Biochemist: The target is a thioredoxin-like protein from Gymnophiona: MVVREITSEEMFHQVLMMSYGTPVIAIFKASWCGACNSIIPYFHDLSNQFNGFLFLEIDVNKVQVLFDSFGIGLYPTFILFKGGYKRSEFNGADPSRLQAEIENLNNY

The starting binder is a nanobody, numbered sequentially along its chain: QVQLQESGGGLVQAGGSLRLSCAVSGITISTYIMYWYRQAPGKQRELVAIILTSGTLLYADSAKGRFTISRDNTKNTVYLQMDNLKPEDTAVYYCNANGRRGDYWGQGTQVTVSS

The two are predicted to dock like this:
Amino acid sequence: MVVREITSEEMFHQVLMMSYGTPVIAIFKASWCGACNSIIPYFHDLSNQFNGFLFLEIDVNKVQVLFDSFGIGLYPTFILFKGGYKRSEFNGADPSRLQAEIENLNNY
Amino acid sequence: QVQLQESGGGLVQAGGSLRLSCAVSGITISTYIMYWYRQAPGKQRELVAIILTSGTLLYADSAKGRFTISRDNTKNTVYLQMDNLKPEDTAVYYCNANGRRGDYWGQGTQVTVSS
Repeated sequence: MVVREITSEEMFHQVLMMSYGTPVIAIFKASWCGACNSIIPYFHDLSNQFNGFLFLEIDVNKVQVLFDSFGIGLYPTFILFKGGYKRSEFNGADPSRLQAEIENLNNY
Repeated sequence: QVQLQESGGGLVQAGGSLRLSCAVSGITISTYIMYWYRQAPGKQRELVAIILTSGTLLYADSAKGRFTISRDNTKNTVYLQMDNLKPEDTAVYYCNANGRRGDYWGQGTQVTVSS
């Protein structure tokens, strides 16, 4: 299992604290979001290709407090972390951009 | 206007202690997740400690057992107590508040630990 579902704000922050040095990419999504559903299979494919990353799924209906904390109002939104520090954020179901952002973070 | 002002840094010998403060204005810290980060010369900024709105405390492995994050909601101030300091703790320490209304950073305070 290469994509991890986040079920609480505490779990999310524990993952960030424990991931030191390991790049993390999180998708902030909703089950009713068509654009989210269209890119999620590709997100899973990327998790197999970039097995040195932690890939996280965060559903607004399960962990709304994180959406509030990061000010997320567009779905899907991707946030990339390294060392627990946010490196980039973007929204939209754009496979080419998602891969490019992952490759950029991998080179840091 | 939101301001975060770190203070309490300085030069200290290995084994010593420092207490960092982050005085906050323009927001109420109890409704924000409060973070301490640090950045050593030539290294990427890294997460050190977190206090969640619930009051739950989380620490990086490098800080566990030596550092304590706390807050005083009446003074709207976050603290980082750093004990048993080591030369590898030398860095600029940053306070960060993250919440619905924004992501706010202080300018940092330098901590230098000599051997």

Where do they meet?

Structural biologist: All the structures and outcomes here are computed, not measured. The binder's Tyr35 hydrogen-bonds to target His13, on a helix that also meets binder Ile33 from CDR1 and Ile50, Leu52 and Leu58 from CDR2. The framework gathers around target Gly83, Gly84 and Tyr85, while Arg100 in CDR3 forms a salt bridge and a backbone hydrogen bond with target Asp68.

Biochemist: With that design as the parent, what does L58F do?

Structural biologist: It gives a large predicted loss. Binder Leu58 rests against target His13 and Gln14, but with phenylalanine the model cannot place the nanobody reliably. The rigid ring may fit poorly against the helix.

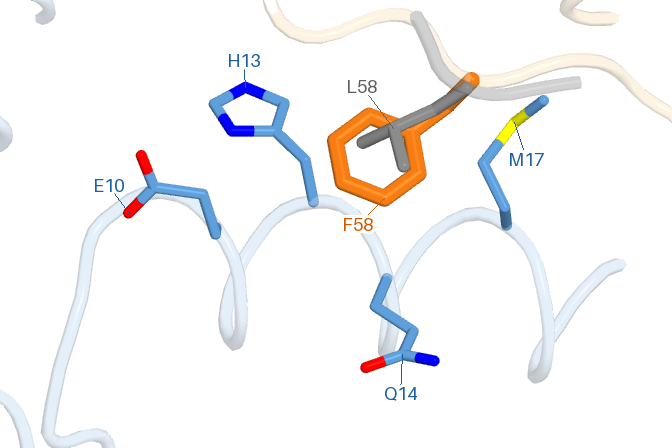
L58F, with the old side chain gray, the new one orange, and target Glu10, His13, Gln14 and Met17 blue. Only one of the repeated predictions is pictured each time, with dashes for its possible hydrogen bonds; only those that persist from model to model count as bonds in the text.

Biochemist: And I50Y?

Structural biologist: That variant is a far poorer predicted binder. The parent's Ile50 contacts target His13 and Met17, probably leaving too little room for tyrosine, and no convincing complex emerges.

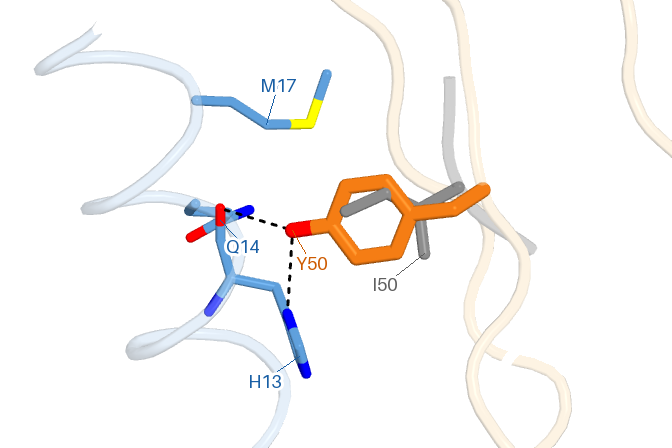
I50Y beside target His13, Gln14 and Met17.

Biochemist: What about I33F, I50L, T56Q and L58P together?

Structural biologist: They are predicted to diminish binding sharply. The original residues line the target helix from Glu9 to Met17, and the variant has no dependable pose. Proline could distort the binder's backbone, but any of these replacements might contribute.

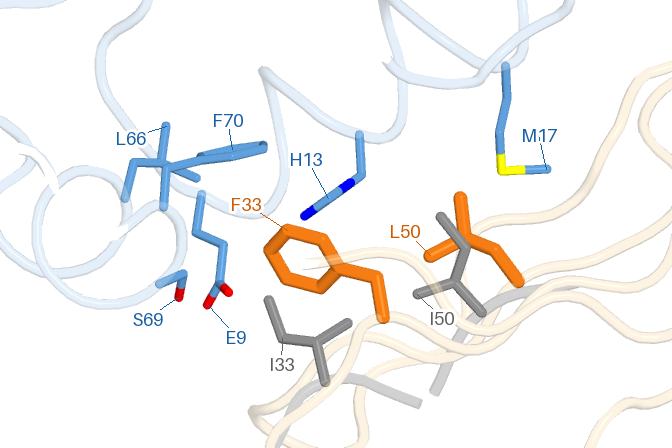
I33F and I50L with target Glu9, His13, Met17, Leu66, Ser69 and Phe70.

Biochemist: How do Y35D, L58Q and N98Q fare?

Structural biologist: The variant is much less likely to bind, by the model, and its placement is uncertain. Aspartate probably cannot reproduce the packing and hydrogen bond of binder Tyr35 on target His13, though that replacement isn't isolated.

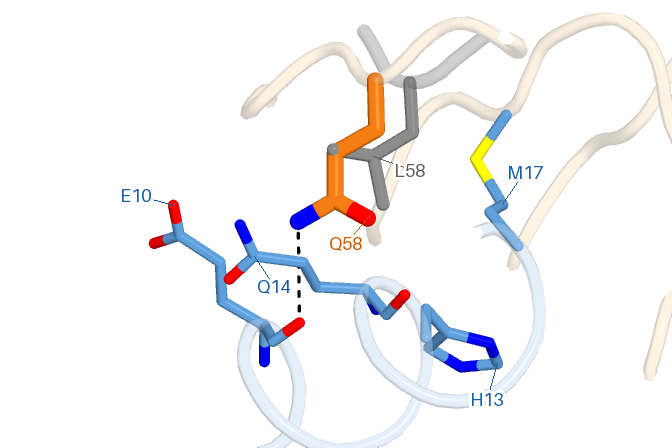
L58Q near target Glu10, His13, Gln14 and Met17.

Biochemist: Suppose we take I50V, L57T, G99S and R101Y.

Structural biologist: That is a predicted gain, and it becomes the parent. Binder Val50 keeps isoleucine's contacts with target His13 and Met17, while binder Leu58 now also reaches target Glu10 and Met17. Perhaps the smaller valine lets the helix settle closer. The other replacements make little or no contact, and the salt bridge to target Asp68 and a hydrogen bond to target Arg87 disappear, so the contacts explain the gain only partly.

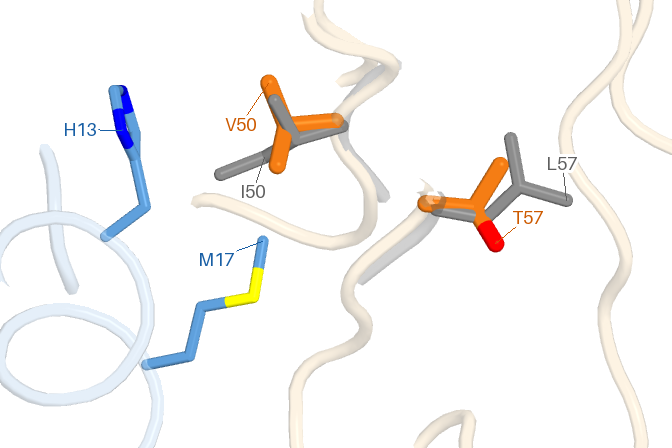
I50V and L57T with target His13 and Met17.

Biochemist: What happens with Y35L, V50M and L58Q?

Structural biologist: Predicted binding falls steeply, with no trustworthy pose. All three parent residues touch target His13, so changing them together may dismantle the surface that holds it.

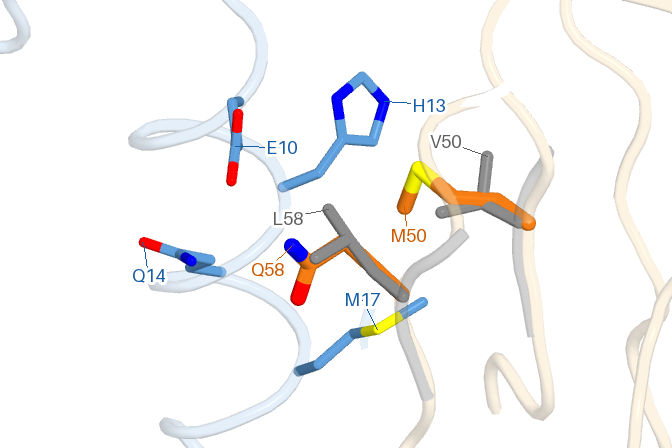
L58Q and V50M, overlaid on the parent's pose, with target Glu10, His13, Gln14 and Met17.

Biochemist: And V50I, N98L and S99G?

Structural biologist: Predicted binding is about unchanged, so the parent stays. Binder Leu98 packs against target Phe70, which asparagine only grazes. However, binder Leu47 loses its backbone hydrogen bond to target Gly83, and CDR2 loses some helix packing. These effects may cancel.

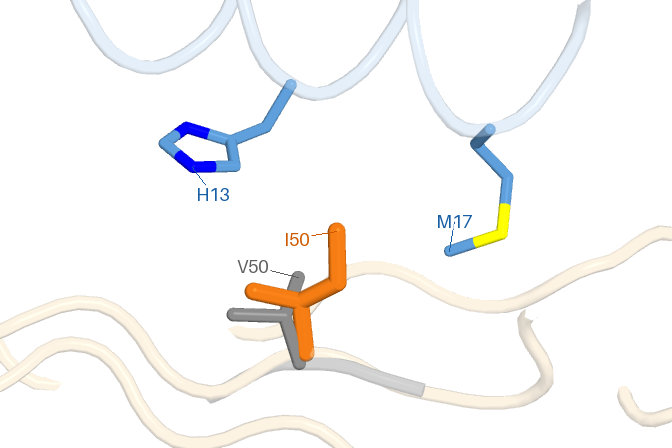
V50I beside target His13 and Met17.

Biochemist: What does N98D do?

Structural biologist: It makes a much poorer predicted binder that the model cannot confidently dock. Binder Asn98 lightly brushes target Ser69 and Phe70. Aspartate is nearly the same size, so the likely problem is its charge beside a hydrophobic ring.

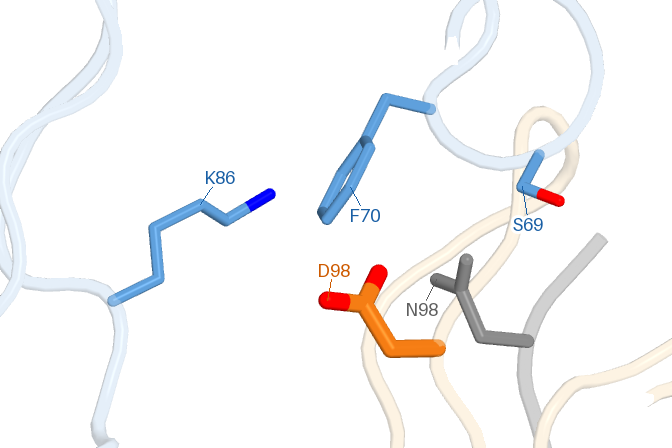
N98D with target Ser69, Phe70 and Lys86.

Biochemist: How about V50F, T56I and R100L?

Structural biologist: The predicted loss is large, and no reliable complex remains. Phenylalanine may crowd target His13 and Met17, as suspected for tyrosine there. Replacing binder Arg100 also removes a positive charge beside target Asp68, so the cause is unresolved.

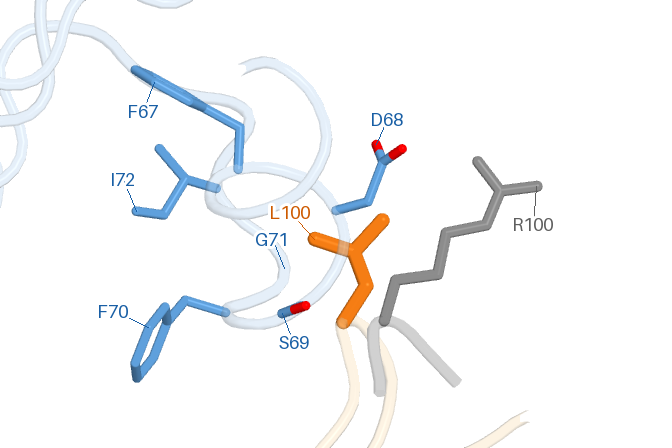
R100L, overlaid on the parent's pose, with target residues Phe67 through Ile72.

Biochemist: What about L58F on this parent?

Structural biologist: It is predicted to diminish binding greatly. Binder Leu58 here contacts target Glu10, His13, Gln14 and Met17, and phenylalanine again leaves the pose uncertain. Having valine at binder position 50 apparently doesn't make room for the ring.

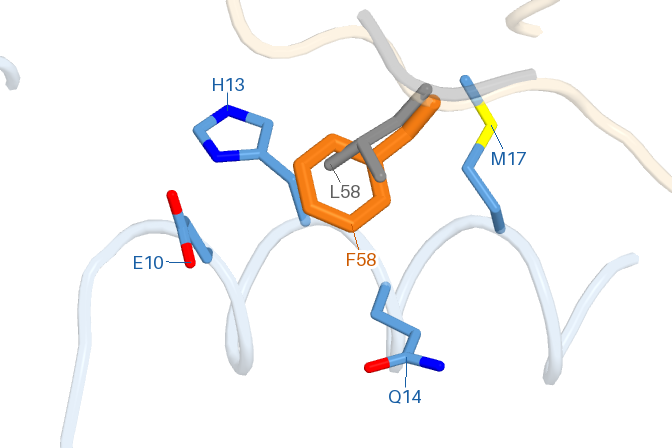
L58F against target Glu10, His13, Gln14 and Met17.

Biochemist: And T53R, L58E and R100K?

Structural biologist: This is a better predicted binder, and all three carry forward. Binder Arg53 forms a salt bridge with target Glu9, where threonine has no steady contact. Binder Glu58 retains much of leucine's packing and adds a hydrogen bond to target Gln14. Binder Lys100 lies against target Asp68, here without the backbone bond. The new polar pairings plausibly drive the gain, though neither is tested alone.

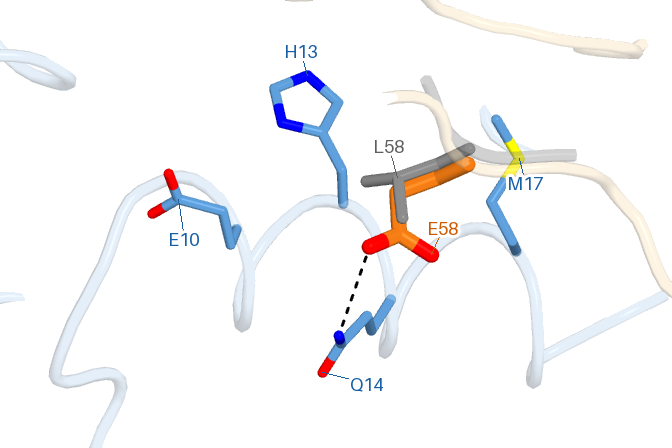
L58E with target Glu10, His13, Gln14 and Met17.

Biochemist: What does N98L do by itself?

Structural biologist: It is predicted to boost binding, and joins the parent. Binder Asn98 only skims target Ser69, whereas leucine packs against target Phe70, a natural partner for a nonpolar side chain. Binder Tyr37 also regains a hydrogen bond to the backbone of target Gly84. Earlier, the accompanying replacements or the different parent may have masked this benefit.

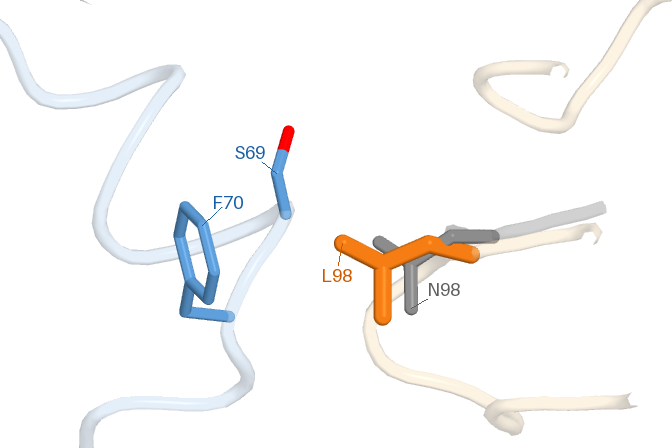
N98L beside target Ser69 and Phe70.

Biochemist: How do V50I, E58F, L98F and K100R fare?

Structural biologist: Binding becomes far less likely, by the model, which finds no credible pose. Phenylalanine cannot make binder Glu58's hydrogen bond to target Gln14, and has already fared badly at that position. A ring at binder position 98 might also crowd target Phe70.

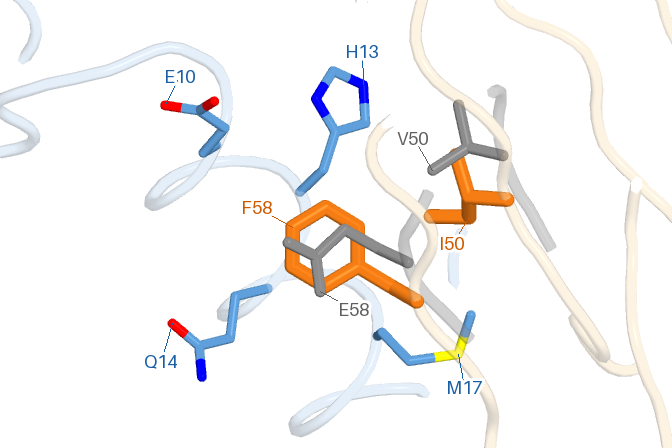
E58F and V50I with target Glu10, His13, Gln14 and Met17.

Biochemist: What about I33V, T56I, E58G and Y59W?

Structural biologist: They give a predicted loss. Binder Ile56 gains packing on target Glu10, while binder positions 33 and 59 remain marginal. Glycine gives up glutamate's hydrogen bond to target Gln14 and its helix packing, which probably outweighs the added contact.

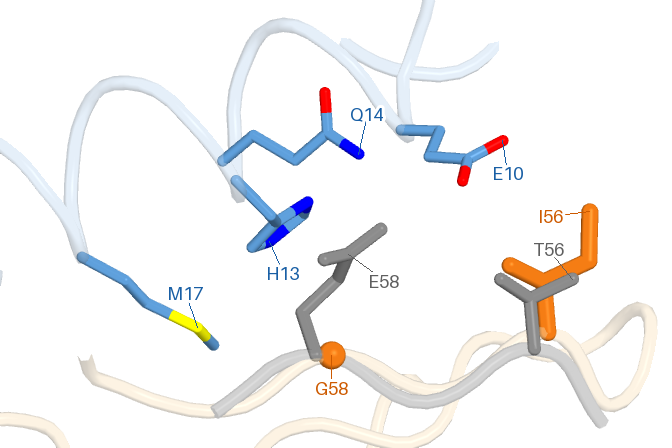
E58G and T56I near target Glu10, His13, Gln14 and Met17.

Biochemist: And I33L, T56L and Y59I?

Structural biologist: The variant is more likely to bind, by the model, and becomes the parent. Glancing contacts turn into packing: binder Leu33 against target His13 and Ser69, and binder Leu56 against target Glu10. Binder Ile59, like tyrosine, hardly reaches target Met17. The framework picks up target Leu16 but loses its hydrogen bond to target Gly84. The two new leucines seem the likeliest contributors.

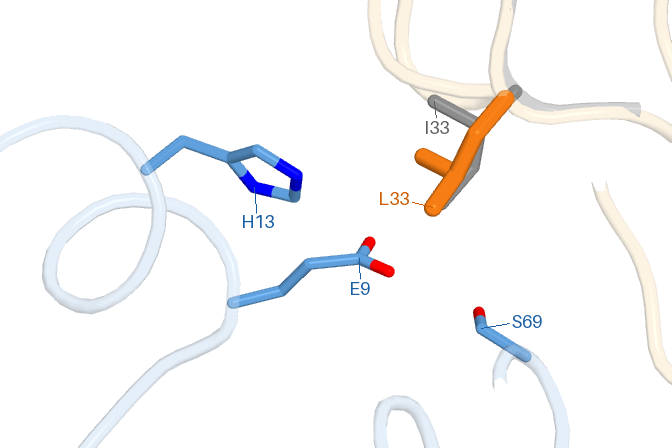
I33L with target Glu9, His13 and Ser69.

Biochemist: What happens with L33F?

Structural biologist: It brings a large predicted loss. The ring keeps leucine's partners and adds target Glu9 and Leu66, yet hydrogen bonds vanish between binder Arg53 and target Ser69, and between the backbones of binder Lys100 and target Asp68. The extra bulk may gain its contacts by pushing its neighbours out of place.

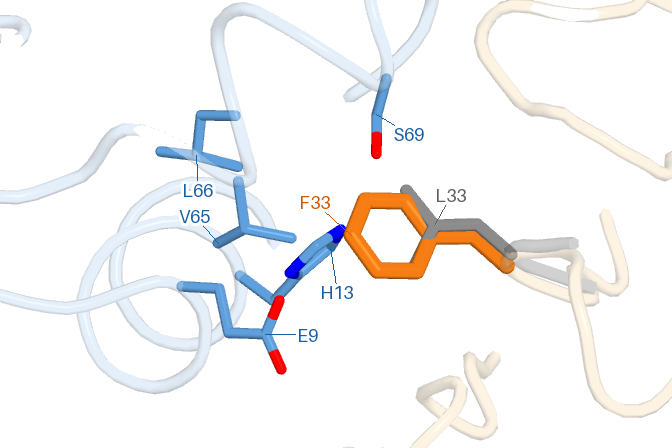
L33F among target Glu9, His13, Val65, Leu66 and Ser69.

Biochemist: How about V50I, L52I, I59L and L98F?

Structural biologist: That is a far poorer predicted binder, with no settled placement. Binder Leu52 fits against target Glu9, Glu10 and His13, and binder Leu98 against target Phe70. Altered branching or added bulk could spoil those fits, even though every replacement stays hydrophobic.

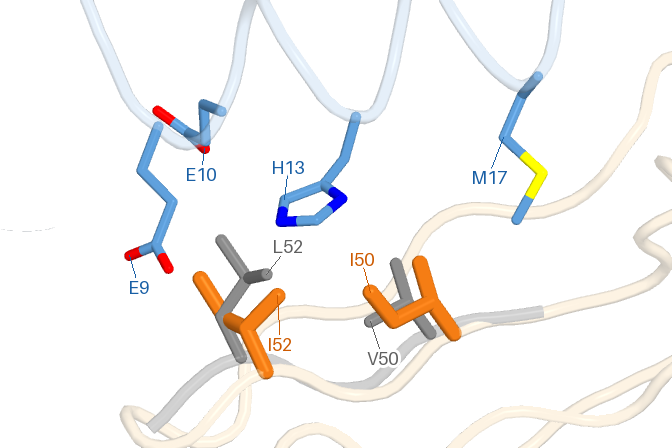
L52I and V50I with target Glu9, Glu10, His13 and Met17.

Biochemist: And Y35T, L56F, I59K and S99A?

Structural biologist: Together they are predicted to diminish binding severely. Binder Thr35 loses tyrosine's hold on target His13, and binder Glu58 loses its hydrogen bond to target Gln14. Binder Phe56 adds packing on that glutamine, while the other two replacements stay peripheral. Losing the tyrosine is the leading suspect.

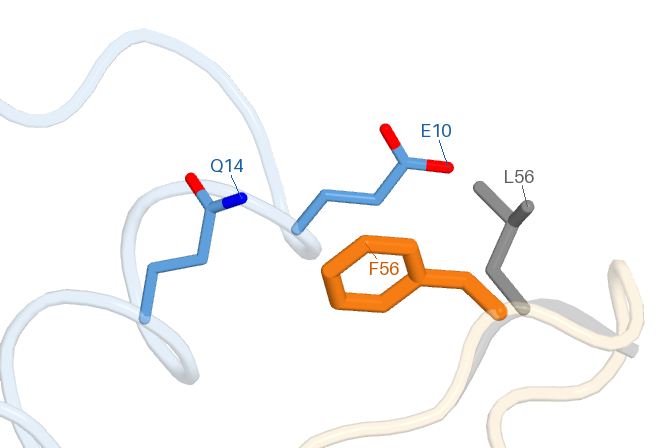
L56F beside target Glu10 and Gln14.

Biochemist: Which design is best overall?

Structural biologist: The parent carrying I33L, I50V, T53R, T56L, L57T, L58E, Y59I, N98L, G99S, R100K and R101Y. It is a far better predicted binder than the start, with a confidently modelled interface: QVQLQESGGGLVQAGGSLRLSCAVSGITISTYLMYWYRQAPGKQRELVAVILRSGLTEIADSAKGRFTISRDNTKNTVYLQMDNLKPEDTAVYYCNALSKYGDYWGQGTQVTVSS

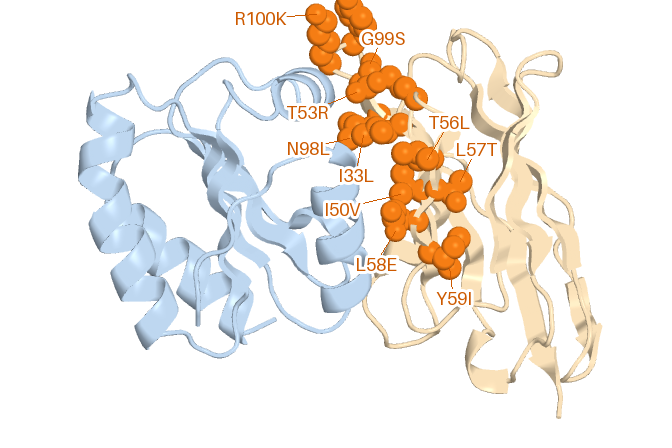
The final complex, with the target pale blue, the binder pale orange and side chains that differ from the start as orange spheres.

Biochemist: So what does this target want from a binder?

Structural biologist: The predictions favor a close fit around target His13 and Met17, supplied by binder Tyr35 and the aliphatic Leu33, Val50 and Leu52. They favor leucine at binder position 98 against target Phe70, the only gain traced to a single replacement. With less certainty, they favor binder Arg53 paired with target Glu9, binder Glu58 with target Gln14, and binder Leu56 with target Glu10. The best design also keeps framework packing on target Tyr85 and backbone hydrogen bonds to target Gly83 and Asp68.

On the binder, they disfavor phenylalanine at 33 or 58, tyrosine at 50 and aspartate at 98. Every variant that replaces binder Tyr35 also fares badly, though always alongside other changes. Around this helix, matching shape and polarity appears to matter more than adding bulk.